Mutations in a nanobody designed against a mycobacterial PknH-like domain

The target is a PknH-like extracellular domain-containing protein from an unclassified Mycobacterium.

Target sequence: MLKLRQDHAAAAAFVSITNNAAERAVACVYRSVAVAGTAKAIHWNDSVDFTVTGSQETKIKYRGPATGSTFHDTVTCDNGLSTSTDNVW

Starting nanobody, numbered sequentially along the chain: QVQLQESGGGLVQAGGSLRLSCAASGTDIENYVFGWYRQAPGKERELVAGINVNGITGYADSVKSRFTISRDNAKNTVYLQMNSLKPEDTAVYYCAAKLIGYFGDPYWGQGTQVTVSS

Predicted starting complex, target first:
């Protein structure tokens, strides 16, 4: 099961991902797209590749300078799992 | 190690202009998004202008048409041209940079004071 949990504190987004497919590495992409605010006007978007291995929780931390803007954040993995949420950071 | 140094602040009369510079060292800046932030006493730091890796710019409503952000990758420097300054623009101005494509931390400059007298 893929879970995306994001905390907005101290100018950071935190992503926790648990993958129950313990037998192989799963390739994932964290994507953050500005959908409102000043960050949208400048296309303050990012994509970062990462790998989840085993059944242990994989925690990633995406830090940027706070913008006060709304972002649509997604995680999409090559096993077909995905999740998304909107954050202000 | 990446370092950012702001310069160009000072005291200016309302209606005047200043140009801020953010000089980067320790890396080339071409893959960084930059933002100019300001913080007045007792207020939260706010993003006022930003510029992405492709040179696309954006501004807070409070500074639109008066402020212009630009980048010169060859000089490893980002600028903020501030025109038609108002007393409400009085703040410490900071530049910040974020490398696109990686989880790493943002970098911040030390700040430069801008004071606009009426």
């Amino acid at each position: 099961m893929l879970k995306l949990r994001q905390d907005h504190a101290a100018a950071a987004a935190f992503v926790s991902i648990t993958n129950n497919a313990a037998e192989r590495a799963v390739a994932c992409v964290y994507r953050s797209v500005a959908v409102a605010g000043t960050a949208k006007a400048i296309h303050w978007n990012d994509s970062v590749d990462f790998t989840v291995t085993g059944s242990q929780e994989t925690k990633i931390k995406y830090r940027g300078p706070a913008t006060g803007s709304t972002f649509h954040d997604t995680v999409t993995c090559d096993n077909g799992l995905s999740t998304s949420t909107d954050n202000v950071w | 190690q990446v370092q950012l140094q702001e310069s160009g602040g000072g005291l200016v009369q309302a209606g005047g202009s200043l140009r801020l510079s953010c000089a980067a060292s320790g890396t080339d800046i071409e893959n960084y998004v930059f933002g100019w932030y300001r913080q007045a006493p007792g207020k939260e730091r706010e993003l006022v202008a930003g510029i992405n890796v492709n040179g696309i710019t954006g501004y807070a409503d409070s500074v639109k048409s008066r402020f212009t952000i630009s980048r010169d990758n060859a000089k490893n420097t980002v600028y903020l041209q501030m025109n038609s300054l108002k007393p409400e623009d009085t703040a410490v101005y900071y530049c910040a940079a974020k490398l696109i494509g990686y989880f790493g931390d943002p970098y911040w400059g030390q700040g430069t004071q801008v004071t606009v007298s009426s």

All structures and binding outcomes described here are computed, not measured.

1. The A96D+L99F variant's engagement with the target likely fades sharply relative to the starting design, the first parent. In CDR3, A96 rests against the target's loop residue P65, whereas D96 finds no stable partner. F99 grazes target A66 where L99 grazed D46, and the nanobody docks differently. A carboxylate is probably ill suited to the nonpolar proline ring, although either mutation could be responsible. Neither is kept.

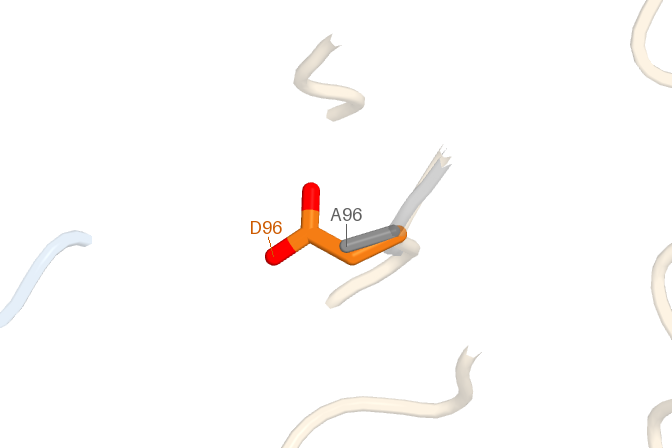
A96D with the old binder laid onto the new pose, in the close-up colours of gray for the old side chain, orange for the new and blue for target residues, none of which is near enough to draw here. These views use one predicted model apiece and draw its polar contacts as dashes; the text counts only contacts that most of the models share.

2. With I100H in place, predicted binding is weaker than for the parent. The CDR3 isoleucine lies against D46 on a target strand, but histidine only brushes it. A new contact between binder K98 and target W44 does not compensate. The flat, polar ring may fit this spot less well than a branched aliphatic group, and I100 stays.

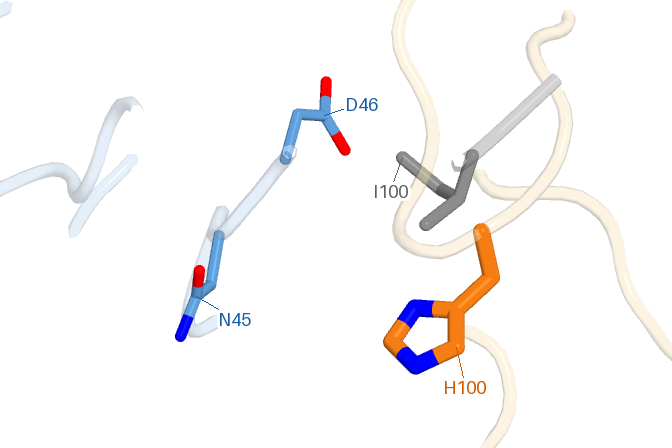
I100H, shown with target N45 and D46.

3. F103L+D105K leaves predicted binding level with the parent. In CDR3, F103 sits among the target's Y30, V48, F50, I60 and Y62, a largely hydrophobic patch of strand residues. Leucine retains V48, I60 and Y62 but loses the others, while K105 gives up the salt bridge that D105 made to target R63. The contacts do not explain why these losses cost so little. The parent is unchanged.

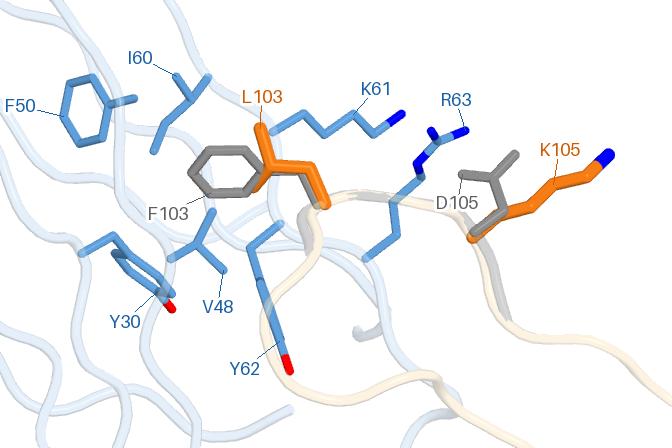
F103L+D105K, shown with target Y30, V48, F50, I60, K61, Y62 and R63.

4. With G104Q, the binder may well bind the target just as before. Glycine and glutamine alike make only marginal contact with target R63 from this CDR3 position. Binder D105 now leans on R63, while K98 loses its hydrogen bond to that residue's backbone. The position appears to have room for a larger side chain without profiting from it, and the mutation is not adopted.

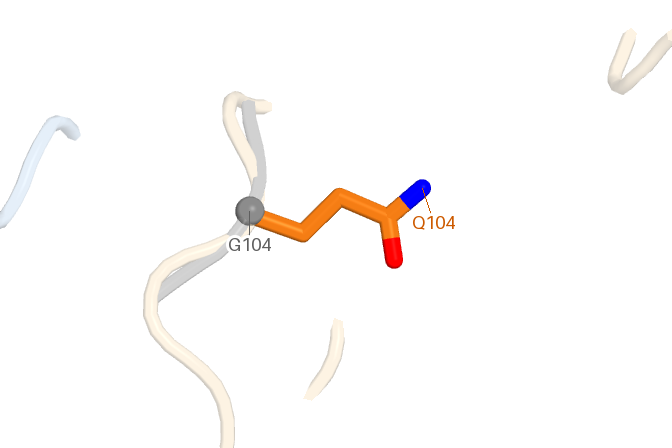
G104Q, with no target residue close enough to be drawn.

5. The T57I+Y59F variant's engagement with the target likely intensifies. Both mutations remove a hydroxyl from CDR2, at the edge of a target helix. Before and after, position 57 only skims A41 and I42, and position 59 skims T38. The one added contact is between the binder's framework residue L47 and target W44. A less polar CDR2 may let this side of the nanobody settle more closely, but the gain cannot be assigned to either mutation alone. The double mutant becomes the parent.

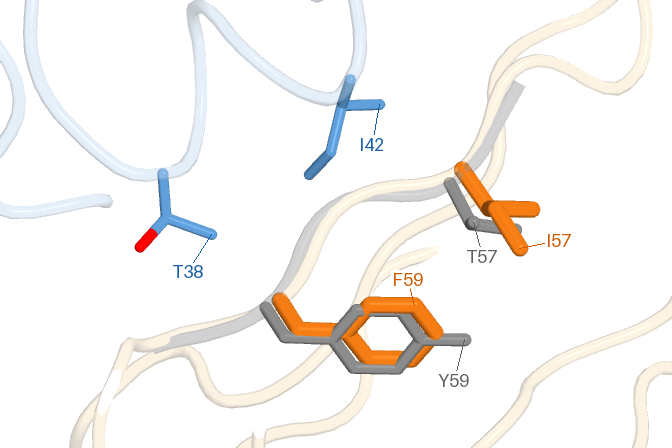
T57I+Y59F, shown with target T38 and I42.

6. With P106F in place, modelled binding is stronger than for the parent. Like proline, the CDR3 phenylalanine lies along target R63, G64 and P65, where a strand runs into a loop. Binder F103 gains a contact with K61 and a backbone-to-backbone hydrogen bond with R63, while the K98 hydrogen bond and D105 salt bridge to R63 disappear. The aromatic ring plausibly covers this stretch more fully, and removing proline may also let the CDR3 backbone adjust. F106 is carried forward in the new parent.

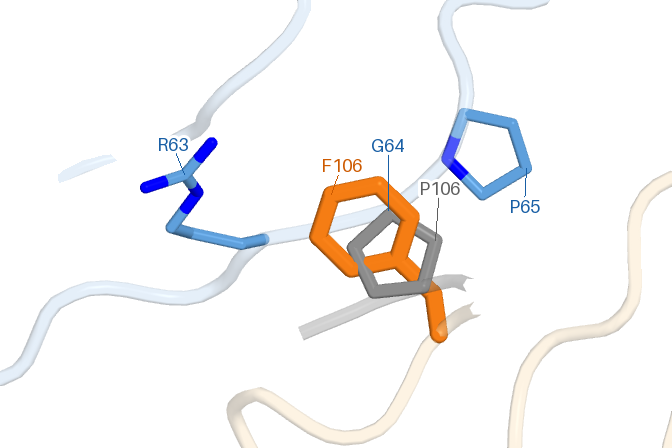
P106F, shown with target R63, G64 and P65.

7. I100S brings predicted binding down relative to the parent. Serine forms a hydrogen bond to target D46 in place of isoleucine's packing, and binder K98 loses contact with G64. Although a hydroxyl is a natural partner for a carboxylate, the bond competes with water and apparently does not repay the lost nonpolar bulk. The mutation is discarded.

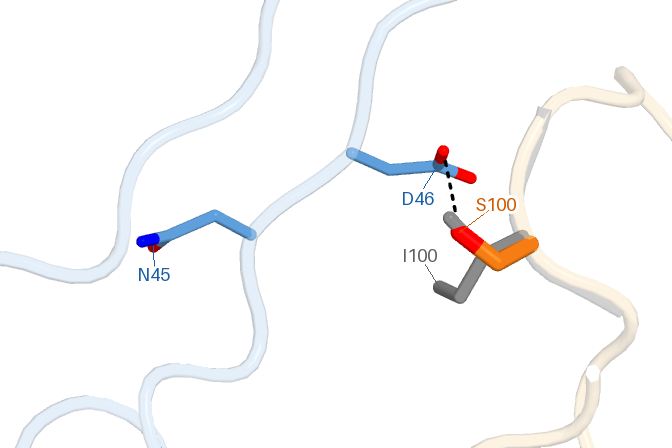
I100S, shown with target N45 and D46.

8. With I100G+F106P, the binder may well bind the target far less avidly. The parent's I100 meets target D46 and its F106 covers R63 to P65, but the variant cannot be placed reliably, so its contacts are unknown. Since earlier designs dock with P106, suspicion falls mainly on the glycine, though this step does not separate the two. The parent stands.

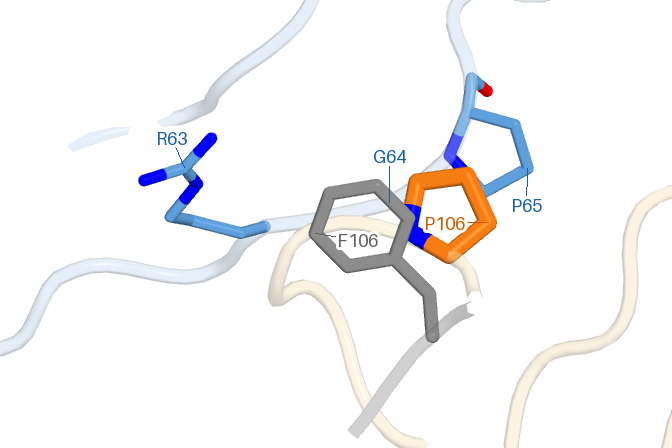
F106P, with the variant laid onto the earlier design's pose, shown with target R63, G64 and P65.

9. The I100N+Y102K variant's engagement with the target likely fades severely. N100 has no lasting contact to replace that of isoleucine with target D46. Nearby in CDR3, Y102 only grazed D46, V48 and Y62, whereas K102 bonds to D46 through its backbone. Binder N52 gains packing with I42, and the F59 and A60 backbones bond to T38, but V33 leaves W44 and framework Y37 leaves A66. These polar substitutions seem to shift the nanobody toward the helix at the expense of the loops, and neither is kept.

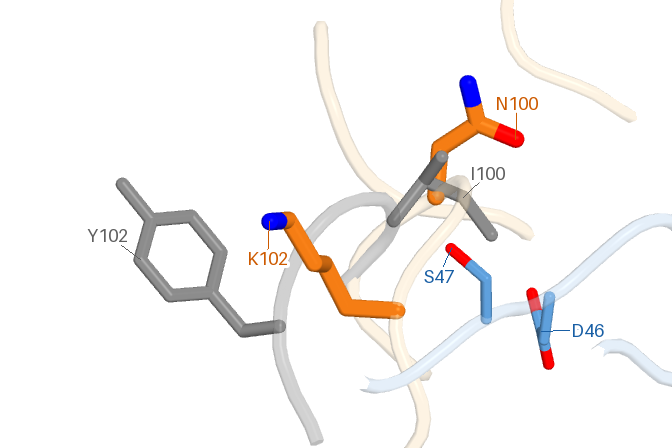
I100N+Y102K, with the old binder laid onto the new pose, shown with target D46 and S47.

10. With F106L in place, predicted binding is weaker than for the parent. Leucine still reaches target R63 and P65 but misses G64. Binder A96 also loses P65, and N52 in CDR2 loses its hydrogen bond to the H43 backbone. Hydrophobicity alone thus seems insufficient, as a flat ring may lie better over the glycine. F106 is retained.

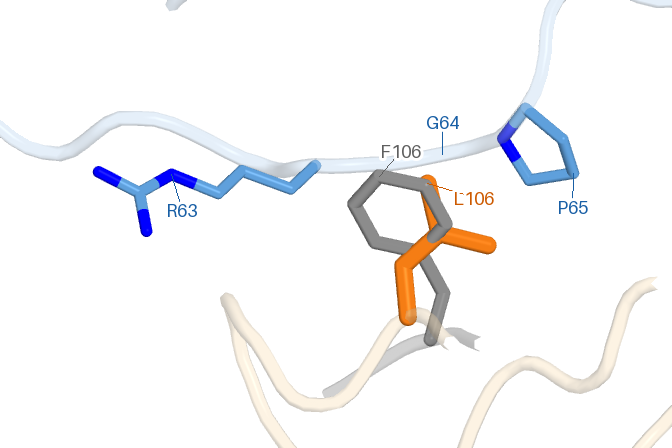
F106L, shown with target R63, G64 and P65.

11. Y102W moves predicted binding down from the parent. Where tyrosine was peripheral, tryptophan spreads over target Y30, D46 to V48 and I60 to Y62, with backbone-mediated hydrogen bonds to D46, K61 and R63. Binder A60 and K98 also gain contacts, but L47 parts from target W44, N52 from the H43 backbone and A96 from P65. The indole occupies much of the patch that F103 uses in the parent, so it may be rearranging the interface instead of adding to it. Y102 stays.

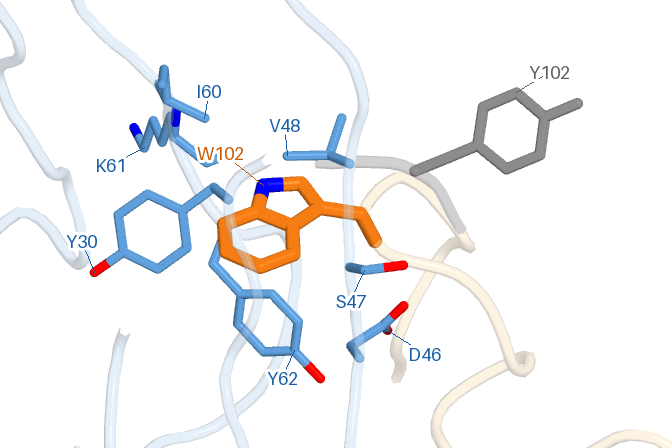
Y102W, shown with target Y30, D46, S47, V48, I60, K61 and Y62.

12. With F59L+G101D, the binder may well bind much less avidly. In the parent, F59 lightly touches target T38 and A41, and the backbone of CDR3 residue G101 hydrogen-bonds to D46. No dependable arrangement emerges for the variant. An aspartate beside D46 could bring both charge repulsion and backbone strain, but a contribution from F59L cannot be excluded. Both are dropped.

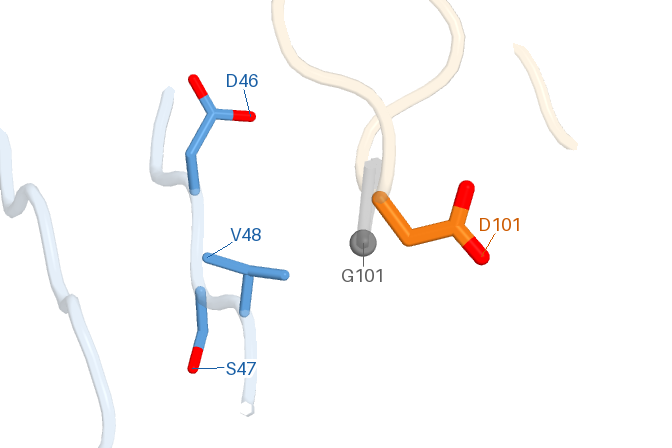
G101D, shown with target D46, S47 and V48.

13. The I100G variant's engagement with the target likely fades drastically. The side chain that met target D46 is gone, and the predicted docking becomes uncertain. This mutation alone is therefore enough to account for step 8. Glycine also adds flexibility next to G101, which suggests that isoleucine helps to shape CDR3 as well as touching the target. The parent is kept.

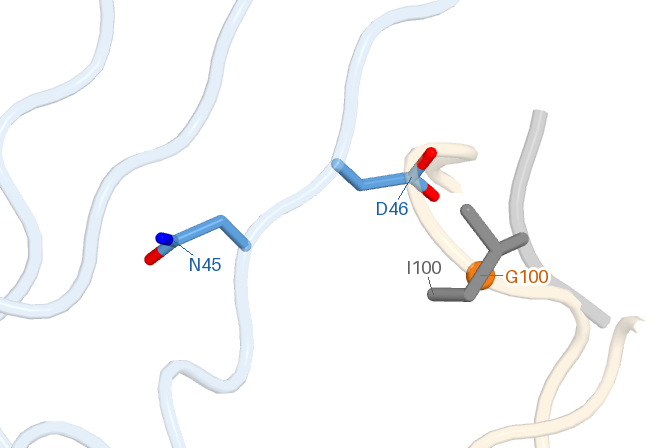
I100G, with the variant laid onto the earlier design's pose, shown with target N45 and D46.

14. With F106Y in place, predicted binding is far weaker than for the parent. Phenylalanine rests on target R63, G64 and P65, whereas the tyrosine variant yields no trustworthy complex. The only chemical difference is a hydroxyl, which may lack room or a polar partner here, although there are no reliable contacts to confirm this. F106 remains.

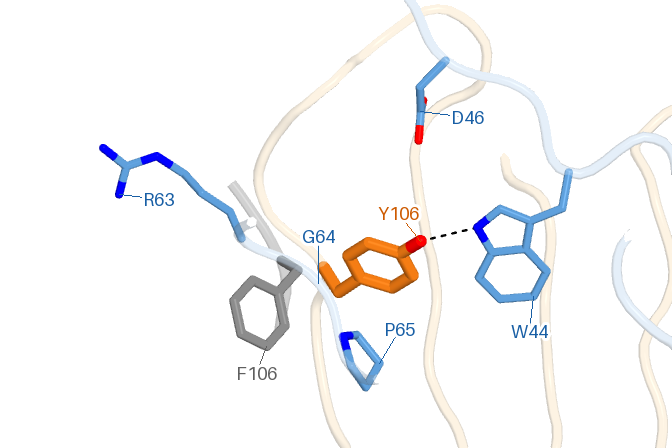
F106Y, shown with target W44, D46, R63, G64 and P65.

15. I100Y lowers predicted binding against the parent. Tyrosine lies against target D46 just as isoleucine does, so the contacts do not account for the decline. Taken with the histidine, serine and glycine results, it suggests that isoleucine's compact, branched, nonpolar shape matters more than simply reaching D46. The mutation is not kept.

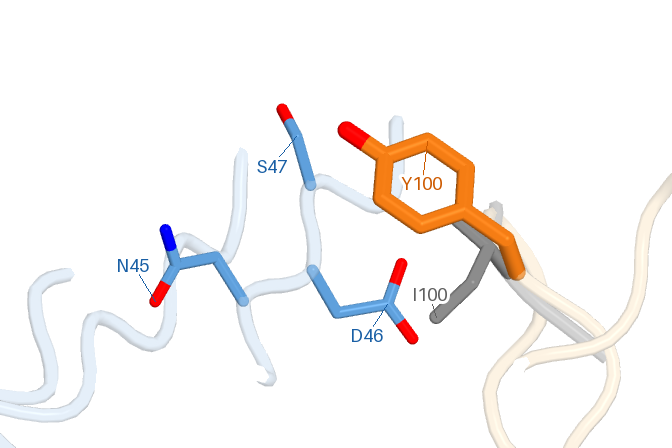
I100Y, shown with target N45, D46 and S47.

16. With I57G, the binder may well bind as it did before. The isoleucine was only in glancing contact with target A41 and I42, and glycine still skims A41. This side chain thus appears dispensable, which hints that the gain in step 5 owes more to Y59F or to removing threonine. With no advantage from the change, the parent keeps I57.

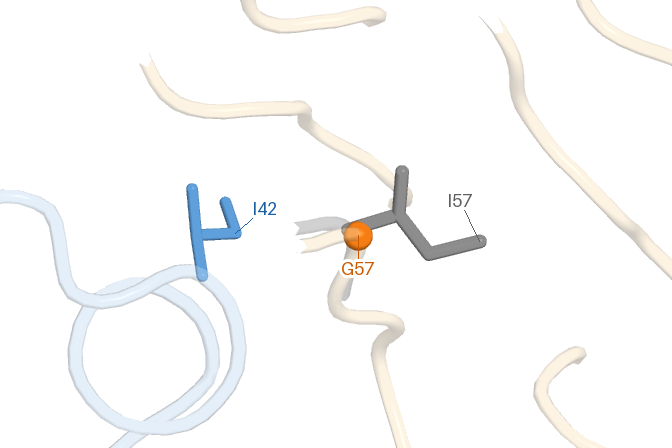
I57G, shown with target I42.

17. The I56Y+Y102R variant's engagement with the target likely fades markedly. In CDR2, Y56 adds target I42 to the H43 contact of isoleucine, while R102 exchanges tyrosine's light contacts for a backbone hydrogen bond to D46. Binder K98 gains W44 and a salt bridge to D46, and G101 pairs with the S47 backbone. However, Y37 loses its packing with A66, L47 loses W44, and N52 loses its bond to H43. As in steps 9 and 11, new contacts near D46 seem unable to offset losses along the target loops. The mutations' effects cannot be separated, and neither is adopted.

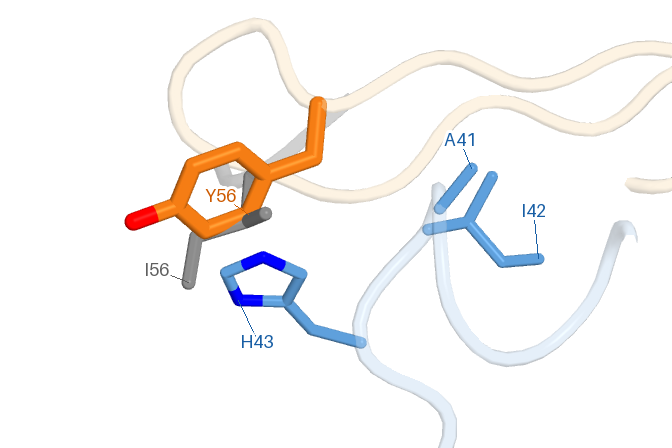
I56Y, shown with target A41, I42 and H43.

18. With V33I in place, predicted binding is about the same as for the parent. Either residue at this CDR1 position sits against target W44, and binder K98 trades its G64 contact for a hydrogen bond to the R63 backbone. The tryptophan seems to accept either branched aliphatic partner, and V33 is retained.

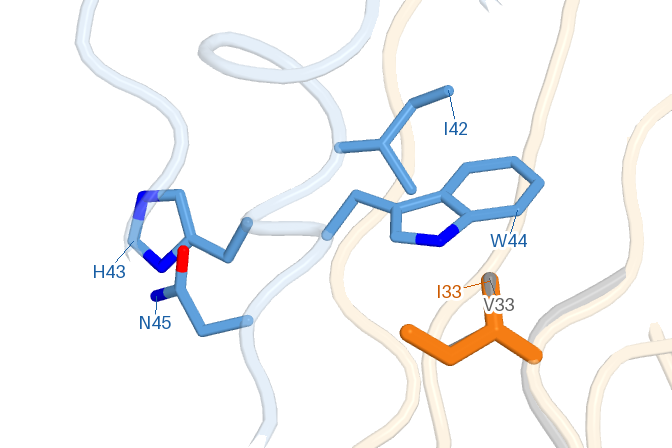
V33I, shown with target I42, H43, W44 and N45.

The best design overall is the parent established in step 6, T57I+Y59F+P106F. It is predicted to bind better than the starting nanobody, and its interface is modelled with confidence.

Final sequence: QVQLQESGGGLVQAGGSLRLSCAASGTDIENYVFGWYRQAPGKERELVAGINVNGIIGFADSVKSRFTISRDNAKNTVYLQMNSLKPEDTAVYYCAAKLIGYFGDFYWGQGTQVTVSS

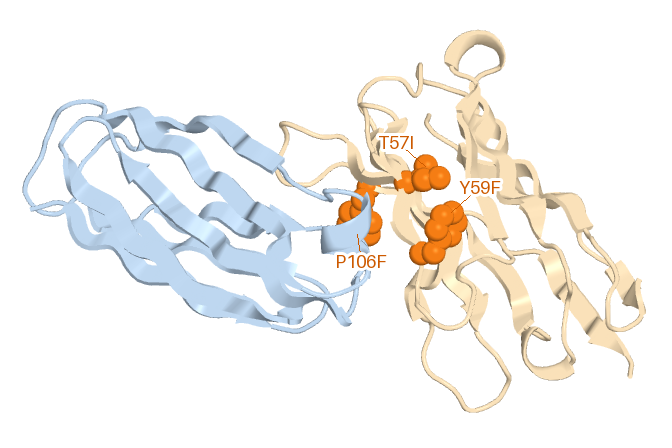
The whole final complex, with the target in pale blue, the binder in pale orange and side chains that differ from the start as orange spheres.

The predictions favor a binder that covers the target's strands with a largely nonpolar CDR3 while staying seated on both neighbouring loops. Position 106 is best served by phenylalanine over target R63 to P65, ahead of proline and leucine, with tyrosine strongly disfavored. Position 100 favors isoleucine against D46 over every alternative tried, especially glycine, and the backbone of G101 supplies a hydrogen bond to the same target residue. F103 fills the hydrophobic patch around V48, I60 and Y62, although leucine is tolerated there alongside D105K.

Around this core, the favored design keeps binder A96, Y37 and W108 on target P65, aliphatic side chains at 33 and 47 on W44, and N52 bonded to the backbone of I42 and H43. It has phenylalanine at 59, while positions 57 and 104 appear permissive and the salt bridge to R63 is dispensable. The predictions argue against tryptophan at 102 and, on the less certain evidence of paired mutations, against acidic residues at 96 or 101 and basic ones at 102. More generally, they disfavor adding contacts near D46 at the cost of those already made with the target's loops.